# Substitutions in a minibinder against FlhA

The target is FlhA from Enterobacterales, a component of the flagellar protein export apparatus. The site combines an exposed strand edge with a neighbouring loop and helices.

Target sequence: MQVMSLDPTLERLLTQAVAGGSENTSFEPGLADTLIRETAVAAGRQESLGLPAVLLVPGSLRLLLSRFLRRTIPQLKVLSHNEVPEARIIKVTSIIGGRT

Starting minibinder, 82 residues: GKVKFKNQEEYTKEAKKLLRKYSDVPINLYNNKDGTVILTAHYVKDGEPYLIVVRVKVDEEKGETAKDVLRKLLKKFRKALQ

A model of the two together, with the target as the first chain:
Amino acid sequence: MQVMSLDPTLERLLTQAVAGGSENTSFEPGLADTLIRETAVAAGRQESLGLPAVLLVPGSLRLLLSRFLRRTIPQLKVLSHNEVPEARIIKVTSIIGGRT
Amino acid sequence: GKVKFKNQEEYTKEAKKLLRKYSDVPINLYNNKDGTVILTAHYVKDGEPYLIVVRVKVDEEKGETAKDVLRKLLKKFRKALQ
Repeated sequence: MQVMSLDPTLERLLTQAVAGGSENTSFEPGLADTLIRETAVAAGRQESLGLPAVLLVPGSLRLLLSRFLRRTIPQLKVLSHNEVPEARIIKVTSIIGGRT
Repeated sequence: GKVKFKNQEEYTKEAKKLLRKYSDVPINLYNNKDGTVILTAHYVKDGEPYLIVVRVKVDEEKGETAKDVLRKLLKKFRKALQ
């Protein structure tokens, strides 16, 4: 199983924002662009390798990120940490939001 | 629930105390509404990134503390690395 993941710091920050009950998706404009651009590039890379484009995220972010990203990246599948086999070492093909 | 972790920072602080061997590993903890606590670790091996996910269901009837739950998670994490 080979997945894309969020940068661990970004993952934590987004999870905290959702837990705060924020109904406005508090994506800064630059963050929103970065998420779309980097995920699209990573998804394309996965497909060129014959791999499904899977982004693995915390359960609290699954619906939000699926709705946000799939408008632009319809082939993307967003899975939560709850949906993967426990105690497995999962290869990460791209880390989204951690690049400069 | 009675035995709830309030936030990621509290969980991360306790995990850091218990994971001195892995001090440079980014670790996140998530508390699900069903009482499941998830530990994720971004582990690098031979320059390649990996993700390890372990889960524990909190036993509220036994009054488990944050420390008890973290110890169970860390045991599963260490086992996954072997």

The binder's third strand pairs with the target's edge around Ile90, while its second helix lies beside target Glu86 and Ala87. Its first two strands face target Pro8, Glu11, His81 and Asn82. Structures and binding effects alike are computed, not measured, and may be mistaken.

Each step modifies the reference, meaning the best design so far. Substituted residues always belong to the binder.

## Step 1: p.Tyr30Thr/p.Asn32Ser

On strand 1, Tyr30 hydrogen-bonds to target Glu11 and rests against Thr15, Pro58 and His81, while Asn32 bonds to target Asn82. The change is predicted to be neutral for binding, and the reference stays.

Thr30 has no lasting contact and Ser32 only grazes the target. New hydrogen bonds from binder Thr40 and His42 to target His81 and Glu11 may compensate.

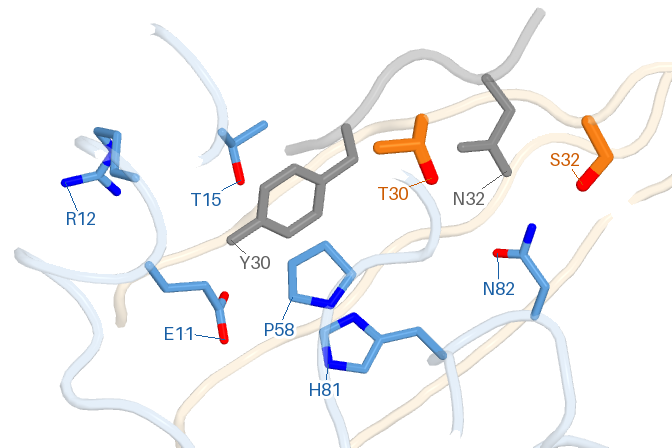
Close-up of p.Tyr30Thr/p.Asn32Ser, with old side chains gray, new ones orange, and target residues including Glu11, His81 and Asn82 blue. Throughout, dashed lines are the polar contacts of just the one model drawn; only those that persist from model to model count as bonds in the text.

## Step 2: p.Leu51Trp/p.Ala80Val

Leu51 on strand 3 touches target Leu56 and pairs with the Ile90 backbone; Ala80 on helix 2 meets target Ala87. The predicted outcome is a loss of affinity, so neither substitution is kept.

Trp51 additionally reaches target Ser5 and Val92, and Val80 reaches Ile89. However, strand 1 loses contacts with target Pro8 and Glu11, suggesting that the added bulk unsettles the sheet's fit.

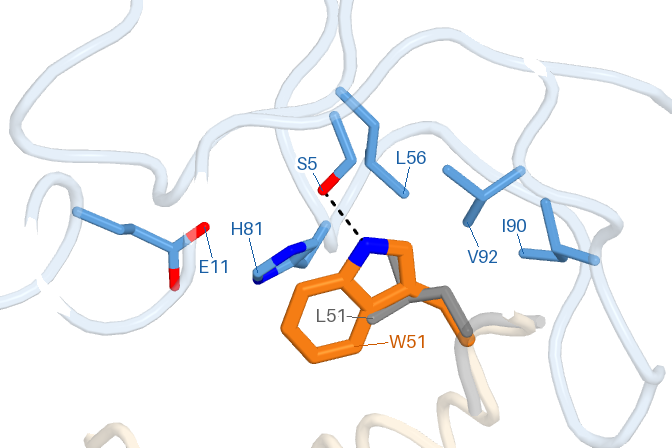
p.Leu51Trp beside target Ser5, Leu56 and Val92.

## Step 3: p.Asn32Gln/p.Tyr50Trp

Asn32 bonds to target Asn82, and Tyr50 on strand 3 lies along target Ile89, Ile90 and Lys91. With both substitutions in place, the modelled binder plausibly binds about the same, and the reference stands.

Both new side chains preserve those contacts, probably because an amide replaces an amide and one aromatic replaces another.

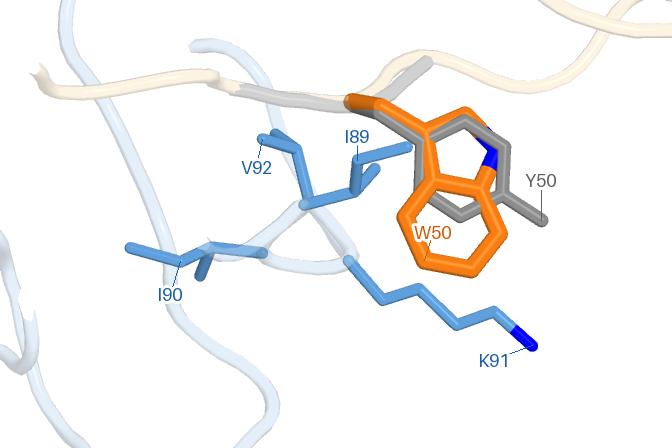
p.Tyr50Trp with target Ile89, Ile90 and Lys91.

## Step 4: p.Ile52Met/p.Ala80Leu

Ile52 on strand 3 touches target Ile89, and Ala80 reaches only target Ala87. This variant is predicted to be a stronger binder and becomes the reference.

Met52 retains its contact, while Leu80 spans target Ala87, Arg88 and Ile89. Binder Val53 switches its backbone pairing from target Ala87 to Arg88, and binder Arg55 pairs with Glu86. Fuller nonpolar cover and better strand pairing may explain the gain, though neither substitution is tested alone.

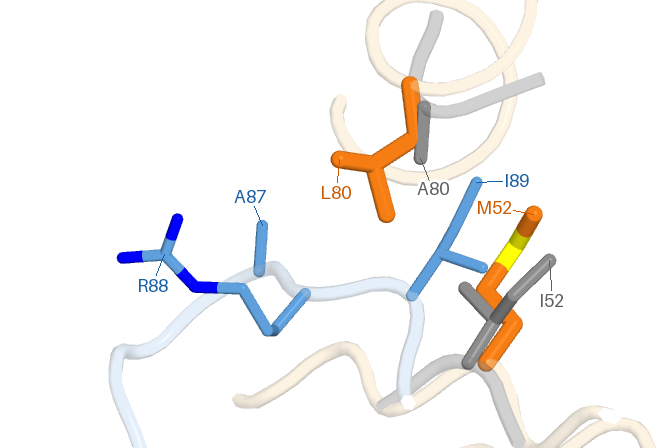
p.Ile52Met/p.Ala80Leu with target Ala87, Arg88 and Ile89.

## Step 5: p.Tyr30Ala/p.Val53Tyr/p.Lys76Glu

Tyr30 bonds to target Glu11, Val53 on strand 3 sits against target His81 and Val84, and Lys76 on helix 2 forms a salt bridge with target Glu86. The change is predicted to hurt binding greatly and is dropped.

Ala30 loses contact, Tyr53 leaves target His81 for Ala87, Arg88 and Ile90, and Glu76 bridges to target Arg88 instead. Binder Arg55 loses its backbone pairing. Crowding at the strand edge and the charge reversal could both contribute.

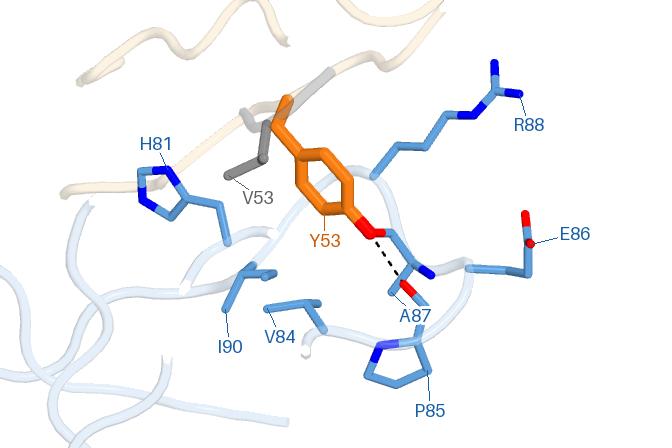
p.Val53Tyr among target His81, Val84, Ala87 and Ile90.

## Step 6: p.Tyr30Phe/p.Thr40Tyr/p.Tyr43His

Tyr30 bonds to target Glu11; on strand 2, Thr40 touches target His81 and Tyr43 grazes Ile89. The predicted outcome is a large loss of affinity, leaving the reference unchanged.

Phe30 keeps only target His81, Tyr40 takes over Glu11 and Pro58, and His43 has no stable partner. Both the salt bridge and the backbone pairing to target Glu86 disappear, perhaps because the larger ring at position 40 changes how the sheet sits.

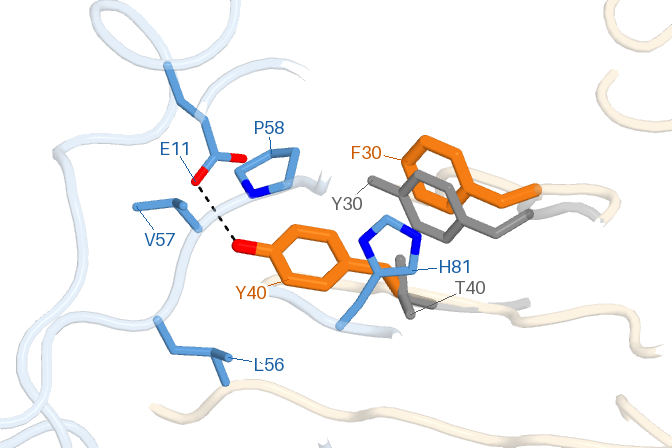
p.Tyr30Phe/p.Thr40Tyr near target Glu11, Pro58 and His81, with the old binder overlaid on the new pose.

## Step 7: p.Tyr50Pro/p.Arg55Tyr

Tyr50 touches target Ile89 and Lys91. Further along strand 3, Arg55 bonds to the backbone of target His81, Val84 and Glu86. With these substitutions, the binder is expected to bind far worse, and they are discarded.

The pose shifts: Pro50 meets target Ile95, Tyr55 pairs with Arg88, and the strand slides two residues along the target. Proline's poor fit in strands and the loss of arginine's hydrogen bonds are both plausible causes.

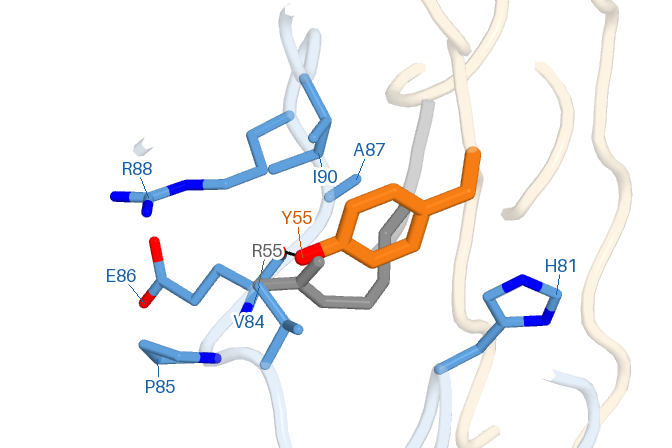
p.Arg55Tyr near target Val84, Glu86 and Arg88, with the old binder overlaid on the new pose.

## Step 8: p.Lys4Glu/p.Pro26Asn/p.Ile38Thr

Lys4 is in a loop without lasting target contact. Pro26 on strand 1 touches target Pro8, and Ile38 on strand 2 touches His81. The variant is a stronger binder by prediction and becomes the reference.

Glu4 remains unengaged, Asn26 still meets target Pro8, and Thr38 hydrogen-bonds to target Asn82. A small hydroxyl side chain may suit this polar spot, but its share of the gain is unresolved.

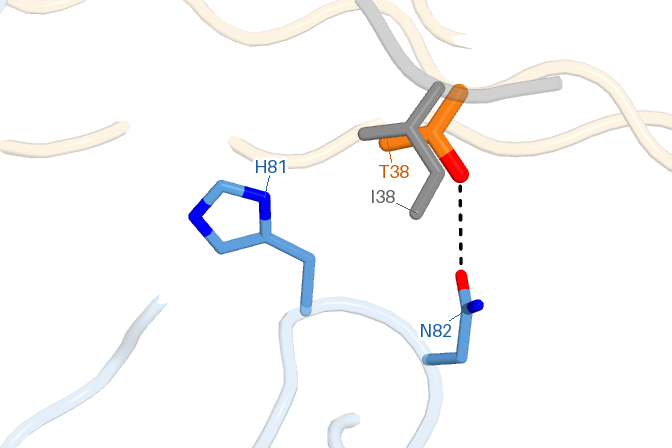
p.Ile38Thr beside target His81 and Asn82.

## Step 9: p.His42Arg/p.Tyr50Met/p.Val53Met

His42 on strand 2 contacts target Pro8 and Glu11, Tyr50 contacts Ile89 and Lys91, and Val53 contacts His81 and Val84. The change is computed to be neutral for binding and is not kept.

Arg42 forms a salt bridge with target Glu11 and bonds to the Leu6 backbone. Met53 retains valine's partners, but Met50 loses target Ile89. Polar gains may be offset by lost packing.

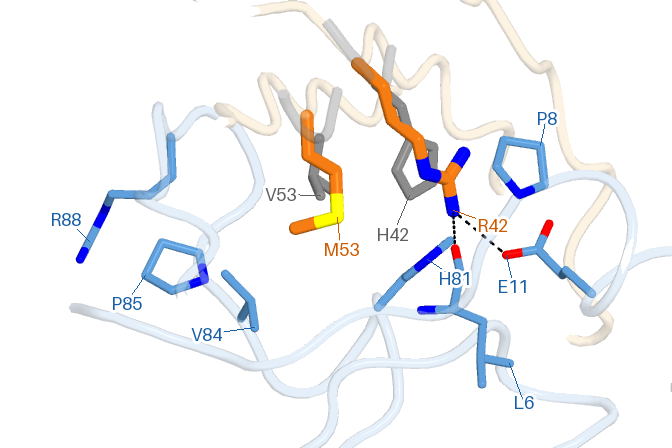
p.His42Arg/p.Val53Met with target Leu6, Glu11, His81 and Val84.

## Step 10: p.Thr40Asn/p.His42Asp/p.Leu80Asn

Thr40 touches target His81, His42 bonds to Glu11, and Leu80 covers Ala87 through Ile89. The predicted outcome is a large loss of affinity, and the reference stays.

Asn40 keeps its partner, Asp42 disengages, and Asn80 retains only target Ala87. Binder Met52 also loses target Ile89. Likely costs are an acid near target Glu11 and reduced nonpolar cover of the strand.

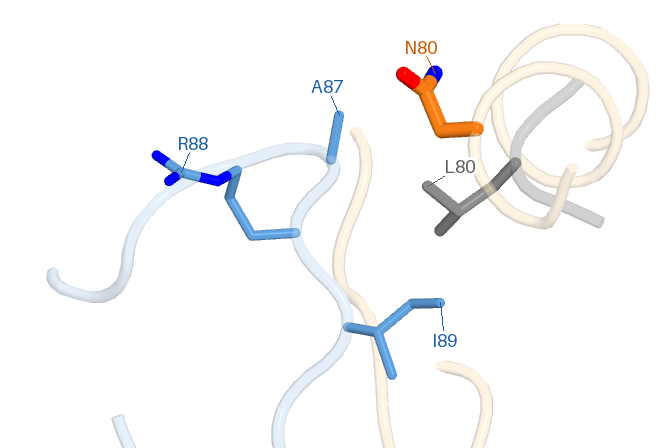
p.Leu80Asn with target Ala87, Arg88 and Ile89.

## Step 11: p.Asn26Arg/p.Met52Tyr/p.Leu80Arg

Asn26 rests against target Pro8, while Met52 and Leu80 share target Ile89. With these substitutions, the modelled binder plausibly binds far worse, so none is carried forward.

Arg26 gains a salt bridge to target Asp7 and a hydrogen bond to Thr9, and Tyr52 adds target Arg88. Arg80, however, hardly reaches the target, and backbone pairing with target Glu86 and Arg88 is lost. The new polar contacts apparently cannot offset the disturbed strand.

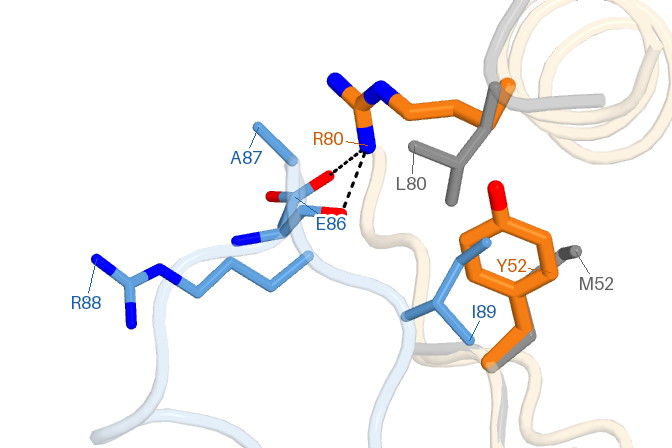
p.Met52Tyr/p.Leu80Arg along target Glu86 through Ile89.

## Step 12: p.Pro49Trp/p.Val54Ile

On strand 3, Pro49 pairs with target Val92 and touches Ile95, while Val54 skims target Glu86 and Ala87. The variant is predicted to be about equally effective and is not adopted.

Both positions keep the same contacts, suggesting that the extra bulk finds little more surface to cover.

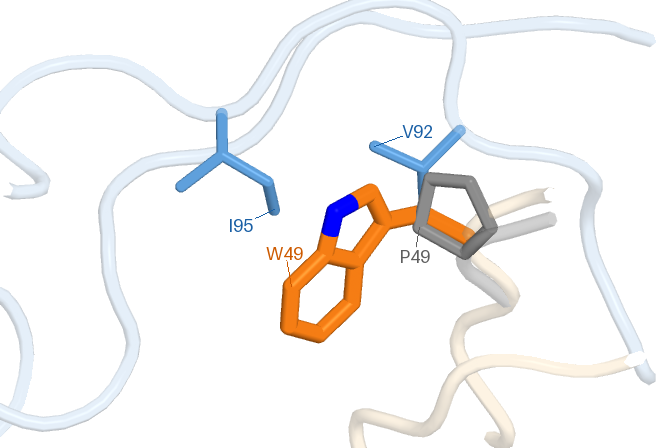
p.Pro49Trp beside target Val92 and Ile95.

## Step 13: p.Ile27Leu/p.Lys33Thr/p.Lys76Glu

Ile27 on strand 1 grazes target Arg12, loop residue Lys33 has no stable partner, and Lys76 bridges to target Glu86. The change is predicted to hurt binding and is dropped.

Leu27 and Thr33 make no lasting contact. Glu76 loses the bridge, and binder Arg55 no longer pairs with the target Glu86 backbone. Putting an acid near that glutamate is the likeliest cause, although it is not isolated.

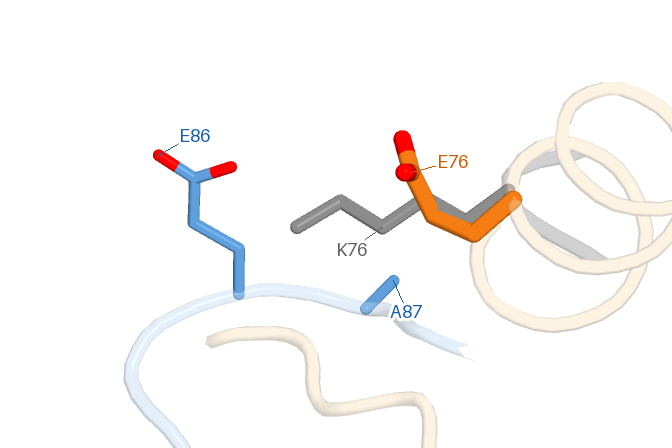
p.Lys76Glu near target Glu86 and Ala87.

## Step 14: p.Asn28Val/p.Glu48Asp

Asn28 on strand 1 hydrogen-bonds to target Arg12, and Glu48 on strand 3 brushes target Lys91. The predicted outcome is essentially no change in affinity; the reference stands.

Val28 touches target Arg12 without the bond, and Asp48 remains marginal. That hydrogen bond may be worth little because water competes for it.

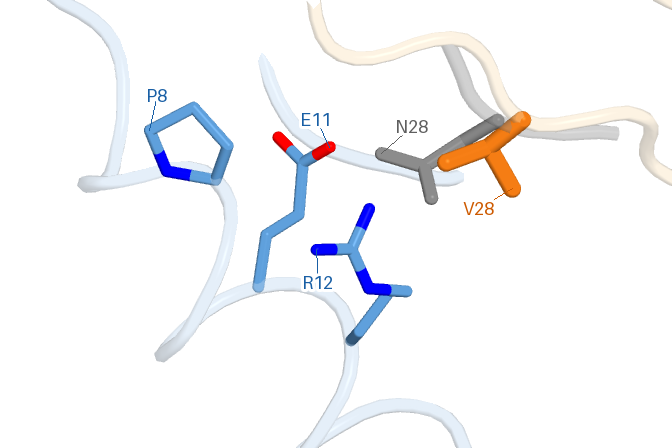
p.Asn28Val with target Pro8, Glu11 and Arg12.

## Step 15: p.Asp24Lys/p.Phe77Met

Neither Asp24 in a loop nor Phe77 on helix 2 consistently touches the target. With both replaced, the binder is expected to bind better and becomes the reference.

Lys24 and Met77 are similarly unengaged, so interface contacts do not explain the gain.

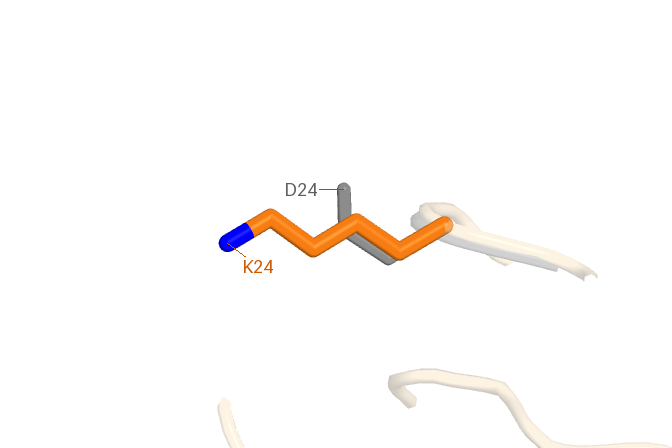
p.Asp24Lys, with no target residue near enough to draw.

## Step 16: p.Asn26Met/p.Tyr30Thr

Asn26 touches target Pro8 and bonds to Arg12; Tyr30 bonds to target Glu11 and touches Thr15 and Pro58. The variant is modelled as an equally effective binder and is not kept.

Met26 lies across target Pro8, Thr9 and Arg12, while Thr30 loses contact. Together with step 1, this suggests that the tyrosine is replaceable, at least when other contacts form.

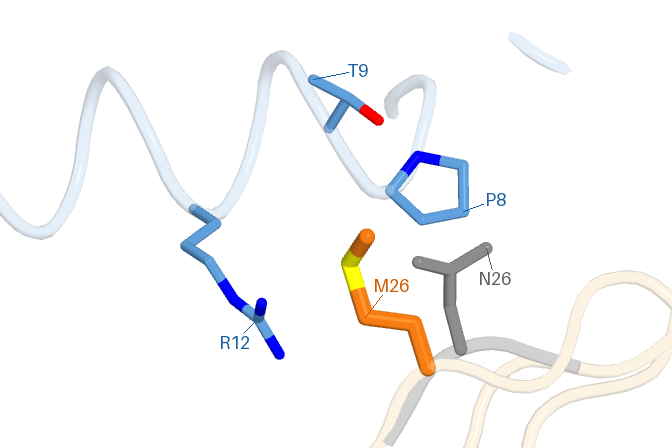
p.Asn26Met with target Pro8, Thr9 and Arg12.

## Step 17: p.Met52Tyr/p.Lys76Met

Met52 touches target Ile89, and Lys76 bridges to target Glu86. The change is predicted to hurt binding severely and is discarded.

Tyr52 spreads over target Ala87 through Ile89, while binder Leu80 loses target Arg88. Uncharged Met76 cannot form the bridge, and backbone pairing at target Glu86 also goes. Crowding by the ring may compound the lost charge.

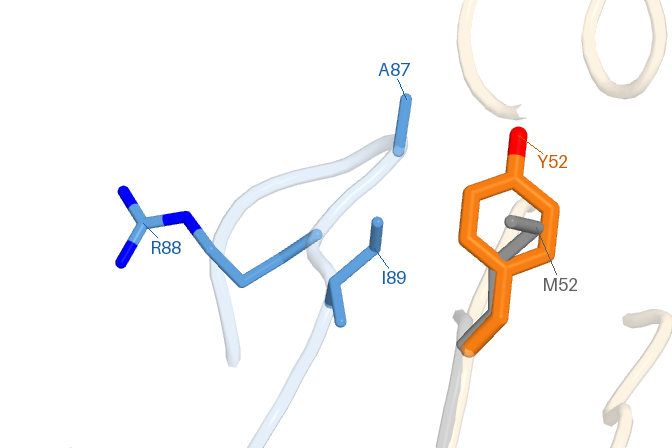
p.Met52Tyr with target Ala87, Arg88 and Ile89.

## Step 18: p.Tyr43Phe/p.Leu51Lys/p.Lys76Arg

Tyr43 grazes target Ile89, Leu51 touches Leu56, and Lys76 bridges to Glu86. Predicted affinity is about unchanged, and the reference stays.

Phe43 remains marginal and Arg76 preserves the bridge. Lys51 forms a salt bridge with target Glu11 and bonds to Ser5, His81 and the Leu56 backbone. Lost hydrogen bonds from binder Thr38 and His42, and the cost of burying a charge, may cancel these gains.

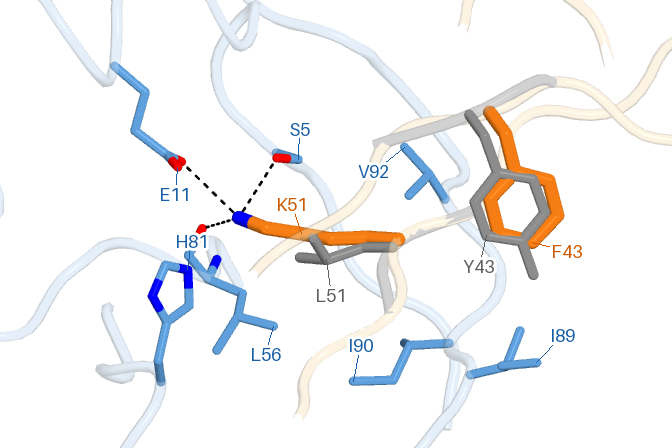
p.Tyr43Phe/p.Leu51Lys with target Ser5, Glu11, His81 and Ile89.

## Step 19: p.Leu51Glu/p.Arg55His

Leu51 touches target Leu56, while Arg55 bonds to the backbone of target His81, Val84 and Glu86. With these substitutions, the modelled binder plausibly binds worse, and neither is kept.

Glu51 bonds to target Ser5 and His81 but sits close to the like charge of Glu11. His55 keeps the bonds to target His81 and Val84 but loses Glu86. Repulsion and reduced strand pairing may both matter.

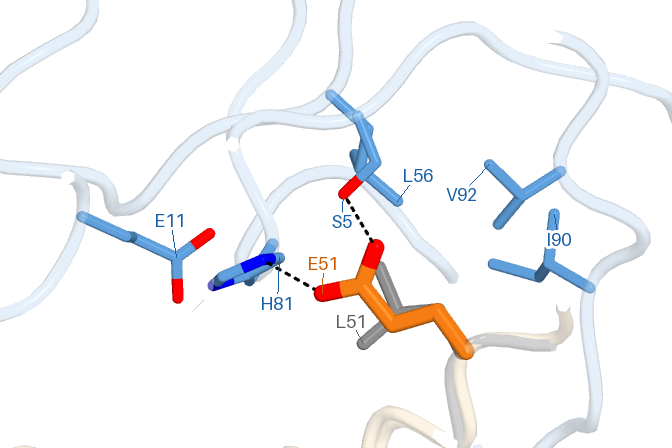
p.Leu51Glu among target Ser5, Glu11, Leu56 and His81.

## The resulting design and what FlhA wants

The best design is the reference from step 15, carrying p.Lys4Glu/p.Asp24Lys/p.Pro26Asn/p.Ile38Thr/p.Ile52Met/p.Phe77Met/p.Ala80Leu. It is predicted to bind far better than the starting design, with a confidently modelled interface.

Final sequence: GKVEFKNQEEYTKEAKKLLRKYSKVNINLYNNKDGTVTLTAHYVKDGEPYLMVVRVKVDEEKGETAKDVLRKLLKKMRKLLQ

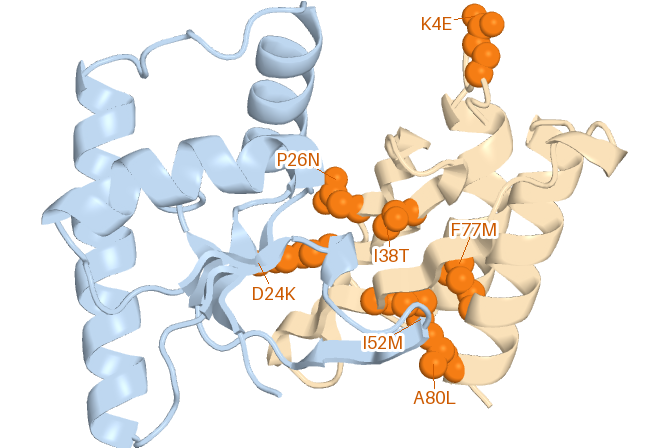
The final complex, with the target pale blue, the binder pale orange, and side chains that differ from the start as orange spheres.

The predictions favor a binder whose residues 49 to 55 pair with the target backbone from Val92 to Glu86, with Arg55 also holding the backbone of target His81 and Val84. Flexible nonpolar side chains, Met52 and Leu80 together, cover target Ala87 through Ile89. Lysine or arginine at binder position 76 complements target Glu86.

Across the binder's sheet, the favored design has leucine at 51, valine at 53, small threonines at 38 and 40, and a hydrogen-bond donor at 42 for target Glu11. Lysine at 51 and methionine at 53 appear tolerated, as do several substitutions along strand 1.

The predictions disfavor variants with acids at binder positions 42, 51 or 76, polar residues at 80, large aromatics at 40 or 51 to 53, proline at 50, or a ring in place of Arg55. These preferences are inferred from combined substitutions, but they suggest that preserving the strand pairing matters more than adding side-chain contacts.